Substitutions in a minibinder directed at flavodoxin

The target is flavodoxin from Exiguobacterium, with the sequence: MKLLIGYVSMSGNTEDIANLIRHTWQDAGHDVSISDDLESLRIEQFAEYDAVILGTYTWGDGDVPYEAEDFVYDLEESSLNGLPCAAFGSGDTDYPKYCAAVDTVEQAFQTAGANILVPALKIEFDPDTDEKKEACLAFAHTFLQQLEALKKVQPRG

The starting minibinder has the sequence: SRRRINAAVRELLRRLKKFQREQSQEKEDLKAAYEEIGEEVAEELLEDPKDQEAFREEADAEFAQFLRDKFH

Modelled complex:
């Protein structure tokens, strides 16, 4: 399958999550595209993929990062027509509204009419423990299982 | 002028991200780059001293969060 991972990362934490998911999907034999610049992505081209996941960190008072604001607004205004999607990201529990930007992205997917296949993945800092890595791997595997189930039940064309 | 301040913070973060990619990810180098980039962005993008002051306050907070996220 053809899969897209888009993310924004400043400190490398969200990037590390994205790479764990990418390697899991590539090891399963899928064609994975990855971008670290959400604003360079053309939402009109998302339909060329079998699924799209998006990652962000959270900053300030639960805000999406500046480099993702325009993209998230555009995503919310788009039409994804049931495209399989999910959100992920990194946060810091010392700041208010832990991973709230991930919830904002997930809500933008829902508003755009995406099919959210799994709950958002939220990791504190980078995935540097076995428990955090297992959460990333479980998210990646469960998403593929749901996506494969959808492809098996697609209407005959 | 909140819009101009937001644009200045965005530009600072863009230059800092470029510095990480092309120059150094070491903490002391990032601190030095932050100070230099902050002065350059304020001078280039903000004319009003009140806007420069607000920018610096917000940028300092964002840079502190960045350092904690990166070097925790």
């Amino acid at each position: 399958m053809k899969l897209l991972i888009g993310y924004v990362s400043m400190s490398g934490n969200t990037e590390d999550i994205a790479n764990l998911i990418r390697h899991t999907w590539q090891d399963a034999g899928h064609d994975v595209s990855i971008s670290d610049d959400l604003e360079s992505l053309r939402i009109e081209q998302f339909a060329e993929y079998d699924a799209v996941i998006l990652g962000t960190y959270t900053w300030g008072d639960g805000d999406v990062p500046y480099e993702a604001e325009d993209f998230v607004y555009d995503l919310e205004e788009s039409s994804l027509n049931g495209l399989p999607c999910a959100a992920f990201g990194s946060g810091d529990t010392d700041y208010p509204k832990y991973c709230a930007a991930v919830d904002t992205v997930e809500q933008a997917f829902q508003t755009a009419g995406a099919n959210i296949l799994v709950p958002a993945l939220k990791i504190e800092f980078d995935p540097d423990t076995d428990e955090k890595k297992e959460a990333c791997l479980a998210f990646a595997h469960t998403f593929l299982q749901q996506l494969e189930a959808l492809k098996k039940v697609q209407p005959r064309g | 002028s909140r819009r101009r301040i937001n644009a200045a913070v965005r530009e600072l973060l863009r230059r800092l991200k470029k510095f990480q990619r092309e120059q150094s990810q070491e903490k002391e180098d990032l601190k030095a780059a932050y100070e230099e980039i902050g002065e350059e962005v304020a001078e280039e993008l903000l004319e009003d001293p009140k806007d420069q002051e607000a920018f610096r306050e917000e940028a300092d907070a964002e840079f502190a969060q960045f350092l904690r996220d990166k070097f925790h």

Every structure and outcome described here comes from computational prediction rather than measurement.

Round 1 makes the binder substitution R68E, which is predicted to be damaging. In the starting design, R68 on helix 3 lies against the target's D92 and D94 and forms salt bridges with them. With glutamate, the binder can no longer be placed reliably, probably because a negative charge now faces an acidic loop.

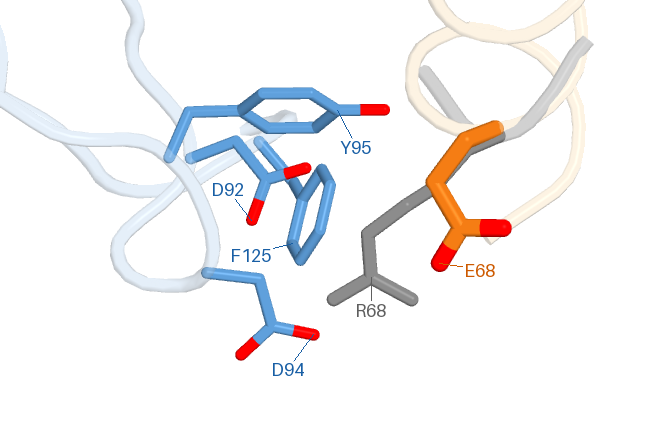
R68E overlaid on the earlier pose, with the old side chain in gray, the new one in orange and target residues D92, D94, Y95 and F125 in blue. In every panel, a dashed line is a polar contact in that particular model; only those that persist from model to model count as bonds in the text.

Round 2 combines K17S/F66S/R68V and is computed to be unfavorable. The binder gives up K17 on helix 1, which rests on target M10, the F66 ring on helix 3, which covers target M10 and S11, and the charge of R68. No dependable binding mode remains, and the blame cannot be divided among the substitutions.

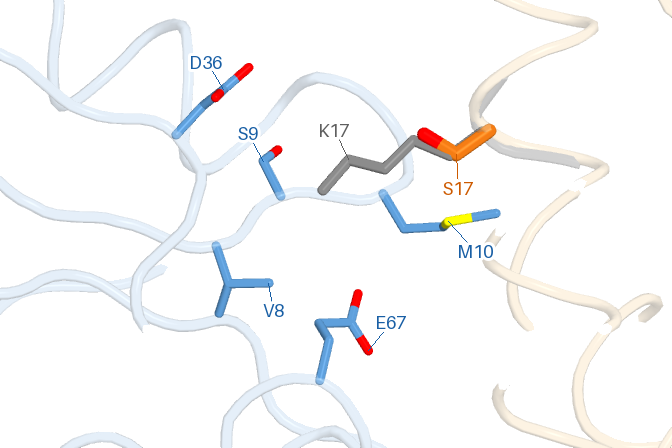
K17S overlaid on the earlier pose, near target V8, S9, M10, D36 and E67.

In round 3, N6V/K70Q/H72I, the modelled interface deteriorates. Binder N6 on helix 1 has no consistent partner, but K70 on helix 3 touches target S11, and the terminal H72 meets target F125 and hydrogen bonds to D126. The variant's placement is uncertain, perhaps because these C-terminal contacts are disturbed.

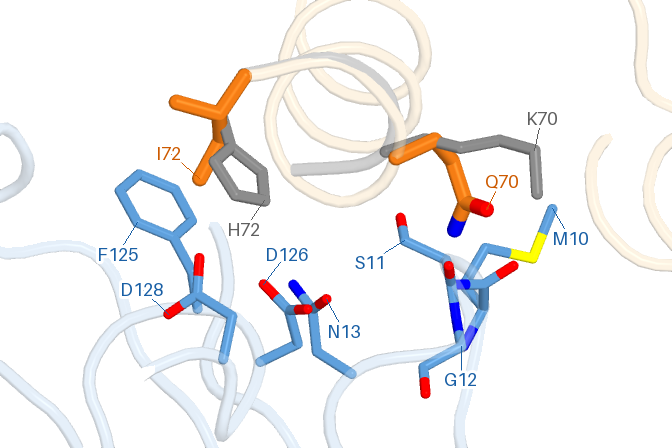
H72I and K70Q overlaid on the earlier pose, with target residues including S11, N13, F125 and D126.

Round 4 tries R68W, and the computed result is unfavorable. Tryptophan offers a broad surface but cannot form salt bridges with target D92 and D94, and no convincing complex emerges. Since both an acidic and an aromatic replacement fare worse, the positive charge of arginine probably matters here.

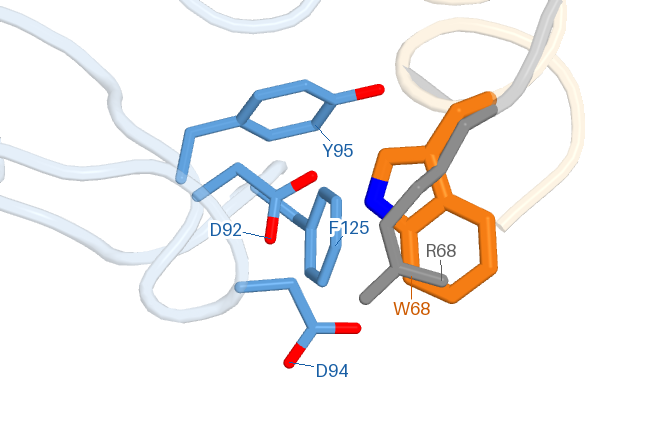
R68W overlaid on the earlier pose, beside target D92, D94, Y95 and F125.

Q65I, in round 5, is predicted to be damaging. From helix 3, the binder's Q65 hydrogen bonds to the backbone of target T58 and G60 and leans on Y95. Isoleucine has no amide with which to satisfy those backbone groups, which may be why the variant lacks a well-defined position on the target.

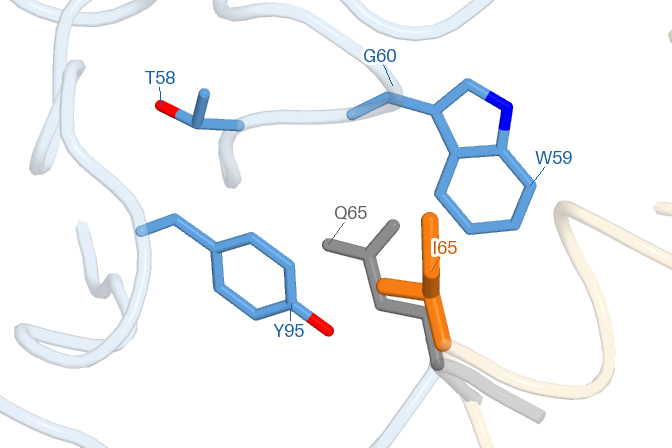
Q65I with target T58, W59, G60 and Y95.

Round 6 reverses a charge with K70E, and the modelled interface deteriorates. The lysine lies against target S11, whereas the glutamate variant cannot be placed with confidence. That modest contact explains little, although extra negative charge may be poorly suited to so acidic a target.

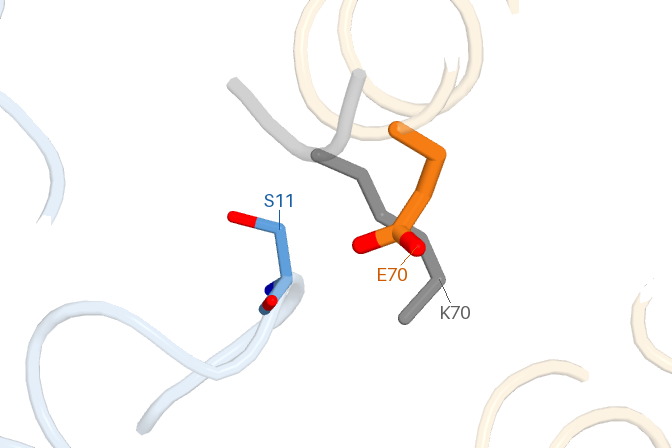
K70E beside target S11.

Round 7 takes K17S alone, which is computed to be unfavorable. Serine is probably too short to replace the lysine's packing against target M10, and it also removes a positive charge. The bound arrangement becomes uncertain even without the other substitutions of round 2.

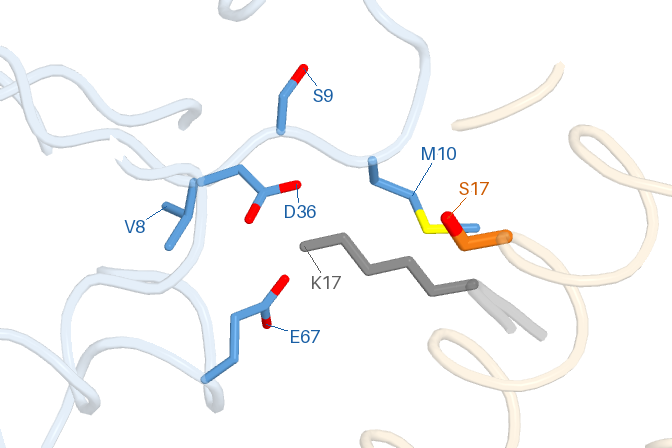
K17S with target V8, S9, M10, D36 and E67.

In round 8, H72F is predicted to be damaging. Phenylalanine could in principle still meet target F125, but its ring cannot reproduce the histidine's hydrogen bond to target D126. The prediction gives no trustworthy complex, suggesting that a ring alone is not enough at the binder's terminus.

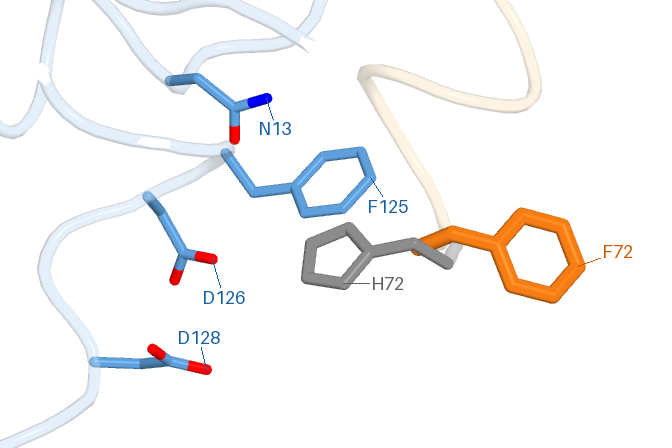
H72F overlaid on the earlier pose, near target N13, F125, D126 and D128.

Round 9 alters helix 1 with V9G/R10H/K17A and is computed to be unfavorable. Binder V9 only grazes target W59, while R10 lies on target Y66 and pairs with E69, and binder K17 meets target M10. Lost charge, lost packing and a helix-weakening glycine could each contribute to the variant's uncertain placement. The starting sequence remains the working design.

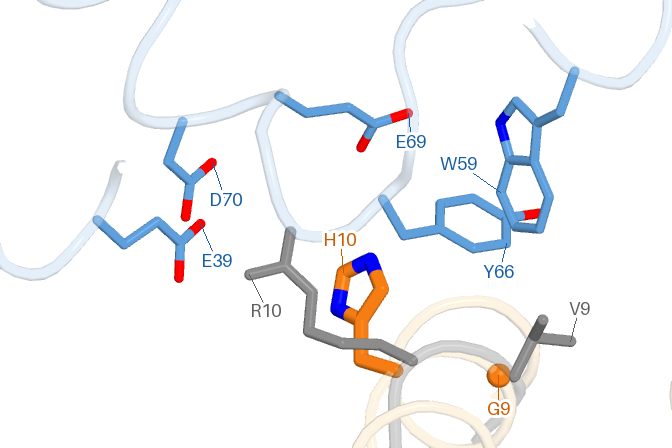
R10H and V9G overlaid on the earlier pose, with target E39, W59, Y66, E69 and D70.

With V9M in round 10, the modelled interface improves. Where valine scarcely reaches target W59, methionine settles against target Y66, and the binder's L13 likewise shifts from W59 to Y66. The longer, flexible nonpolar side chain seems better able to span the gap to this aromatic surface. V9M is carried into the working design.

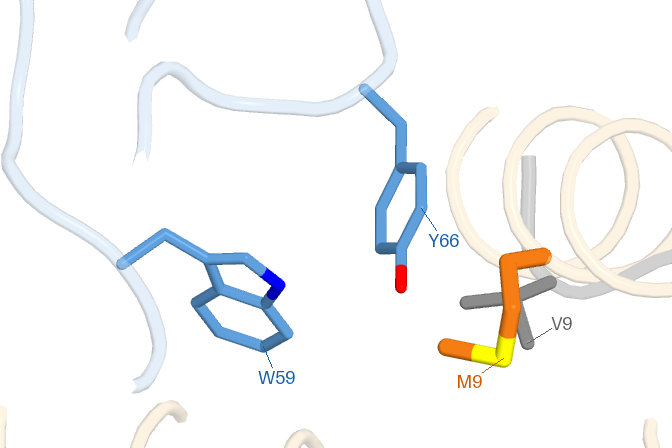
V9M with target W59 and Y66.

Round 11 introduces E62F, which is predicted to be strongly advantageous. The glutamate on helix 3 lies against target W59, and phenylalanine keeps that contact while extending to target Y57. The likely explanation is that a ring suits this aromatic patch much better than a carboxylate, which is costly to shield from water. E62F joins V9M in the working design.

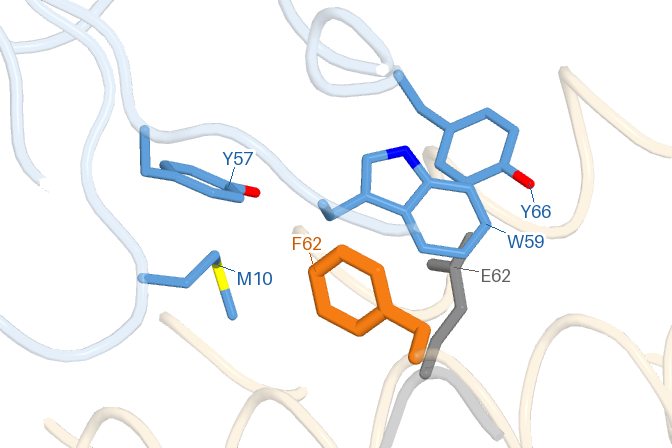
E62F among target M10, Y57, W59 and Y66.

In round 12, M9V/R10Q/D69L, the modelled interface deteriorates sharply. Binder V9 and Q10 both stay on target Y66, but glutamine loses the salt bridges that R10 makes to target E39 and D70 in the working design. On helix 3, L69 retains a backbone hydrogen bond to target N13 and adds contact with F125, while binder Q65 loses its bond to the backbone of target T58. The missing arginine charge is a plausible cause, though it is not tested alone.

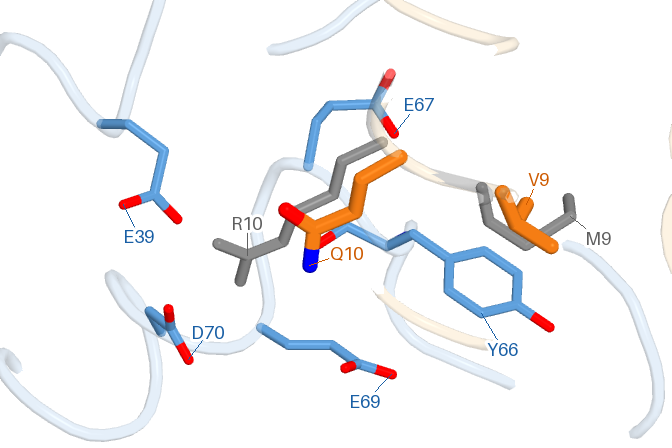
R10Q and M9V with target E39, Y66, E67, E69 and D70.

Round 13, K17L, is computed to be highly unfavorable. In the working design, K17 lies along target M10 and engages target D36 through a salt bridge and a hydrogen bond to its backbone. Leucine merely brushes target S9 and M10. Binder D69 gains contact with M10, but binder L13 loses it, and binder R10 separates from target D70. Together with K17S, this suggests that the position needs both length and a positive tip.

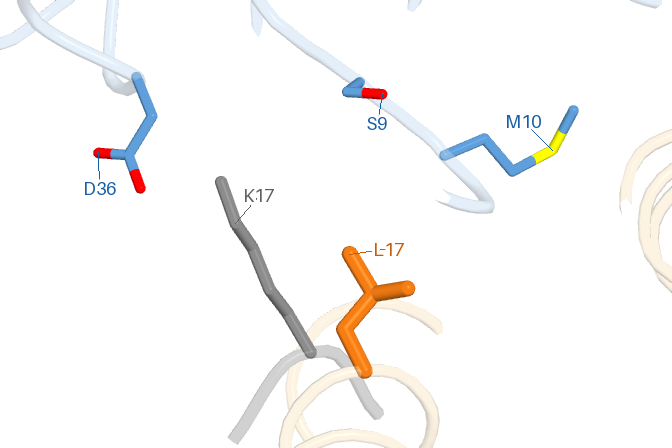
K17L with target S9, M10 and D36.

L16F, in round 14, is predicted to be tolerated, with no clear gain. The leucine on helix 1 sits against target M10, which the bulkier ring only skims. Binder E58 picks up target W59, while binder R10 loses its packing with target D70 and binder F66 its backbone hydrogen bond to target S11. These shifts may roughly cancel, and the working design keeps leucine.

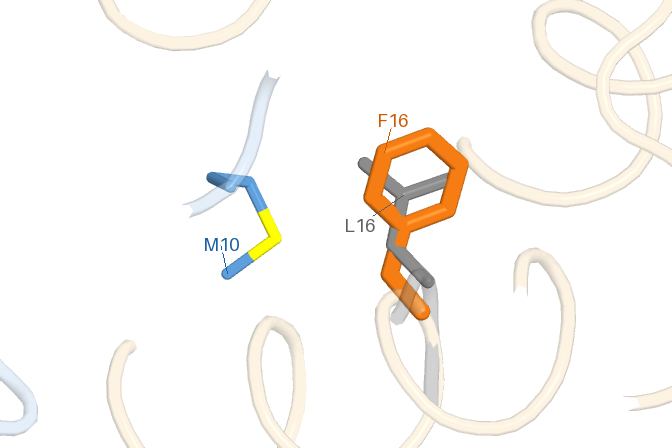
L16F beside target M10.

Round 15 brings N6R/L13I/K18Q to helix 1 and is computed to be favorable. Binder R6 stays on target Y66 and exchanges the asparagine's hydrogen bond to target E69 for salt bridges with E69 and D70. Binder I13 retains target M10 and Y66 and adds E67, while position 18 has no persistent contact before or after.

Neighbouring interactions also rearrange. Binder K17 gains a salt bridge to target E67 and loses its hydrogen bond to the D36 backbone, binder R10 releases target D70, and binder E58 meets target W59 and Y66. Added positive charge beside the acidic residues may explain the gain, but no substitution is isolated. All three pass into the working design.

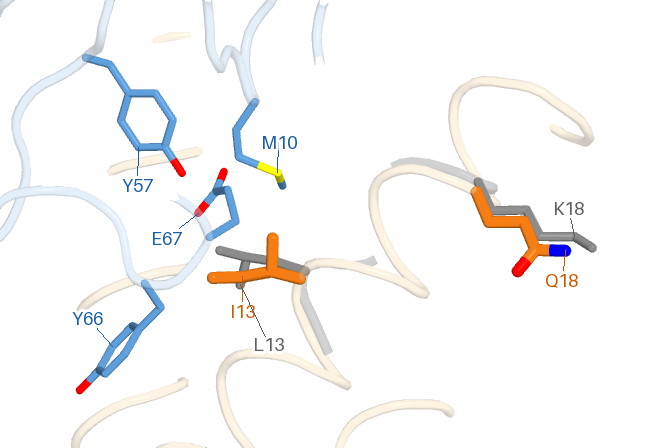
L13I and K18Q with target M10, Y57, Y66 and E67.

In round 16, G38A is predicted to be tolerated, leaving the outcome essentially unchanged. Alanine generally favors a helix more than glycine does, but neither residue makes a lasting target contact from this site on helix 2. The substitution is not retained.

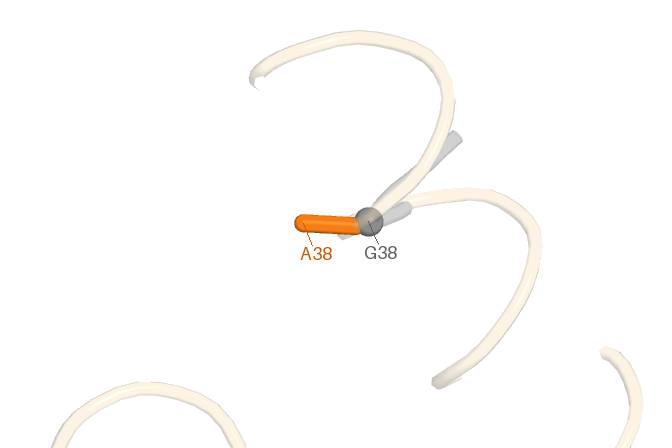
G38A, with no target residue near enough to be drawn.

Round 17 makes K70N, which is predicted to be severely damaging. Asparagine still touches target S11, and binder K17 gains a hydrogen bond to the backbone of target S9, so the contacts do not explain the result. Loss of positive charge near an acidic target would fit this round, K70E and the combination containing K70Q. Lysine is kept.

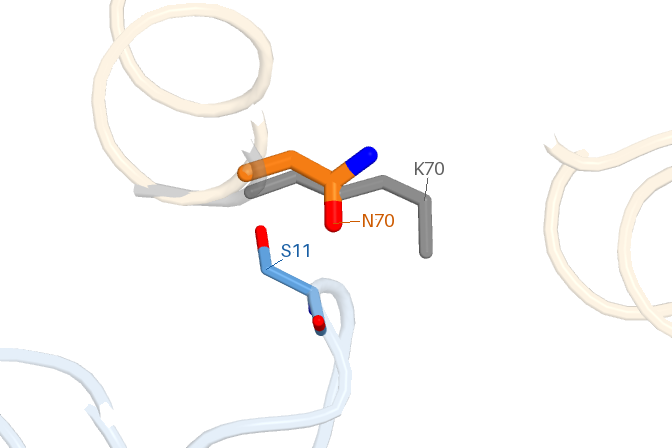
K70N beside target S11.

The best design overall is the working design from round 15, which carries N6R/V9M/L13I/K18Q/E62F. Its interface is modelled with confidence and is computed to be far more favorable than that of the start.

Its sequence is: SRRRIRAAMRELIRRLKQFQREQSQEKEDLKAAYEEIGEEVAEELLEDPKDQEAFREEADAFFAQFLRDKFH

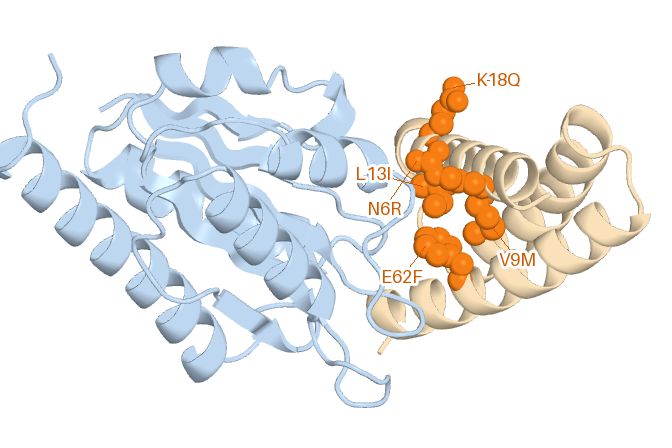
The whole final complex, with the target in pale blue, the binder in pale orange and the side chains that differ from the start as orange spheres.

The predictions favor a binder whose helices 1 and 3 present nonpolar side chains to the target's M10, Y57, W59 and Y66. Phenylalanine at binder position 62 and methionine at 9 have the clearest support, and binder I13, L16 and F66 complete this surface. Around it, they favor long, positively charged side chains facing the target's acids: arginine at 6 for E69 and D70, arginine at 10 for E39, lysine at 17 for E67 or D36, and arginine at 68 for D92 and D94. The evidence for positions 6 and 10 comes only from combined substitutions, and lysine at 70 is preferred for less evident reasons.

The predictions also favor side chains able to hydrogen bond, with glutamine at binder position 65 addressing the backbone of target T58 and G60, and histidine at 72 addressing target D126. Extra bulk at binder position 16 or 38 offers no computed benefit. The changes to avoid are removing or reversing the positive charges at 17, 68 and 70, making 65 or 72 nonpolar, and setting a carboxylate against the aromatic patch from position 62.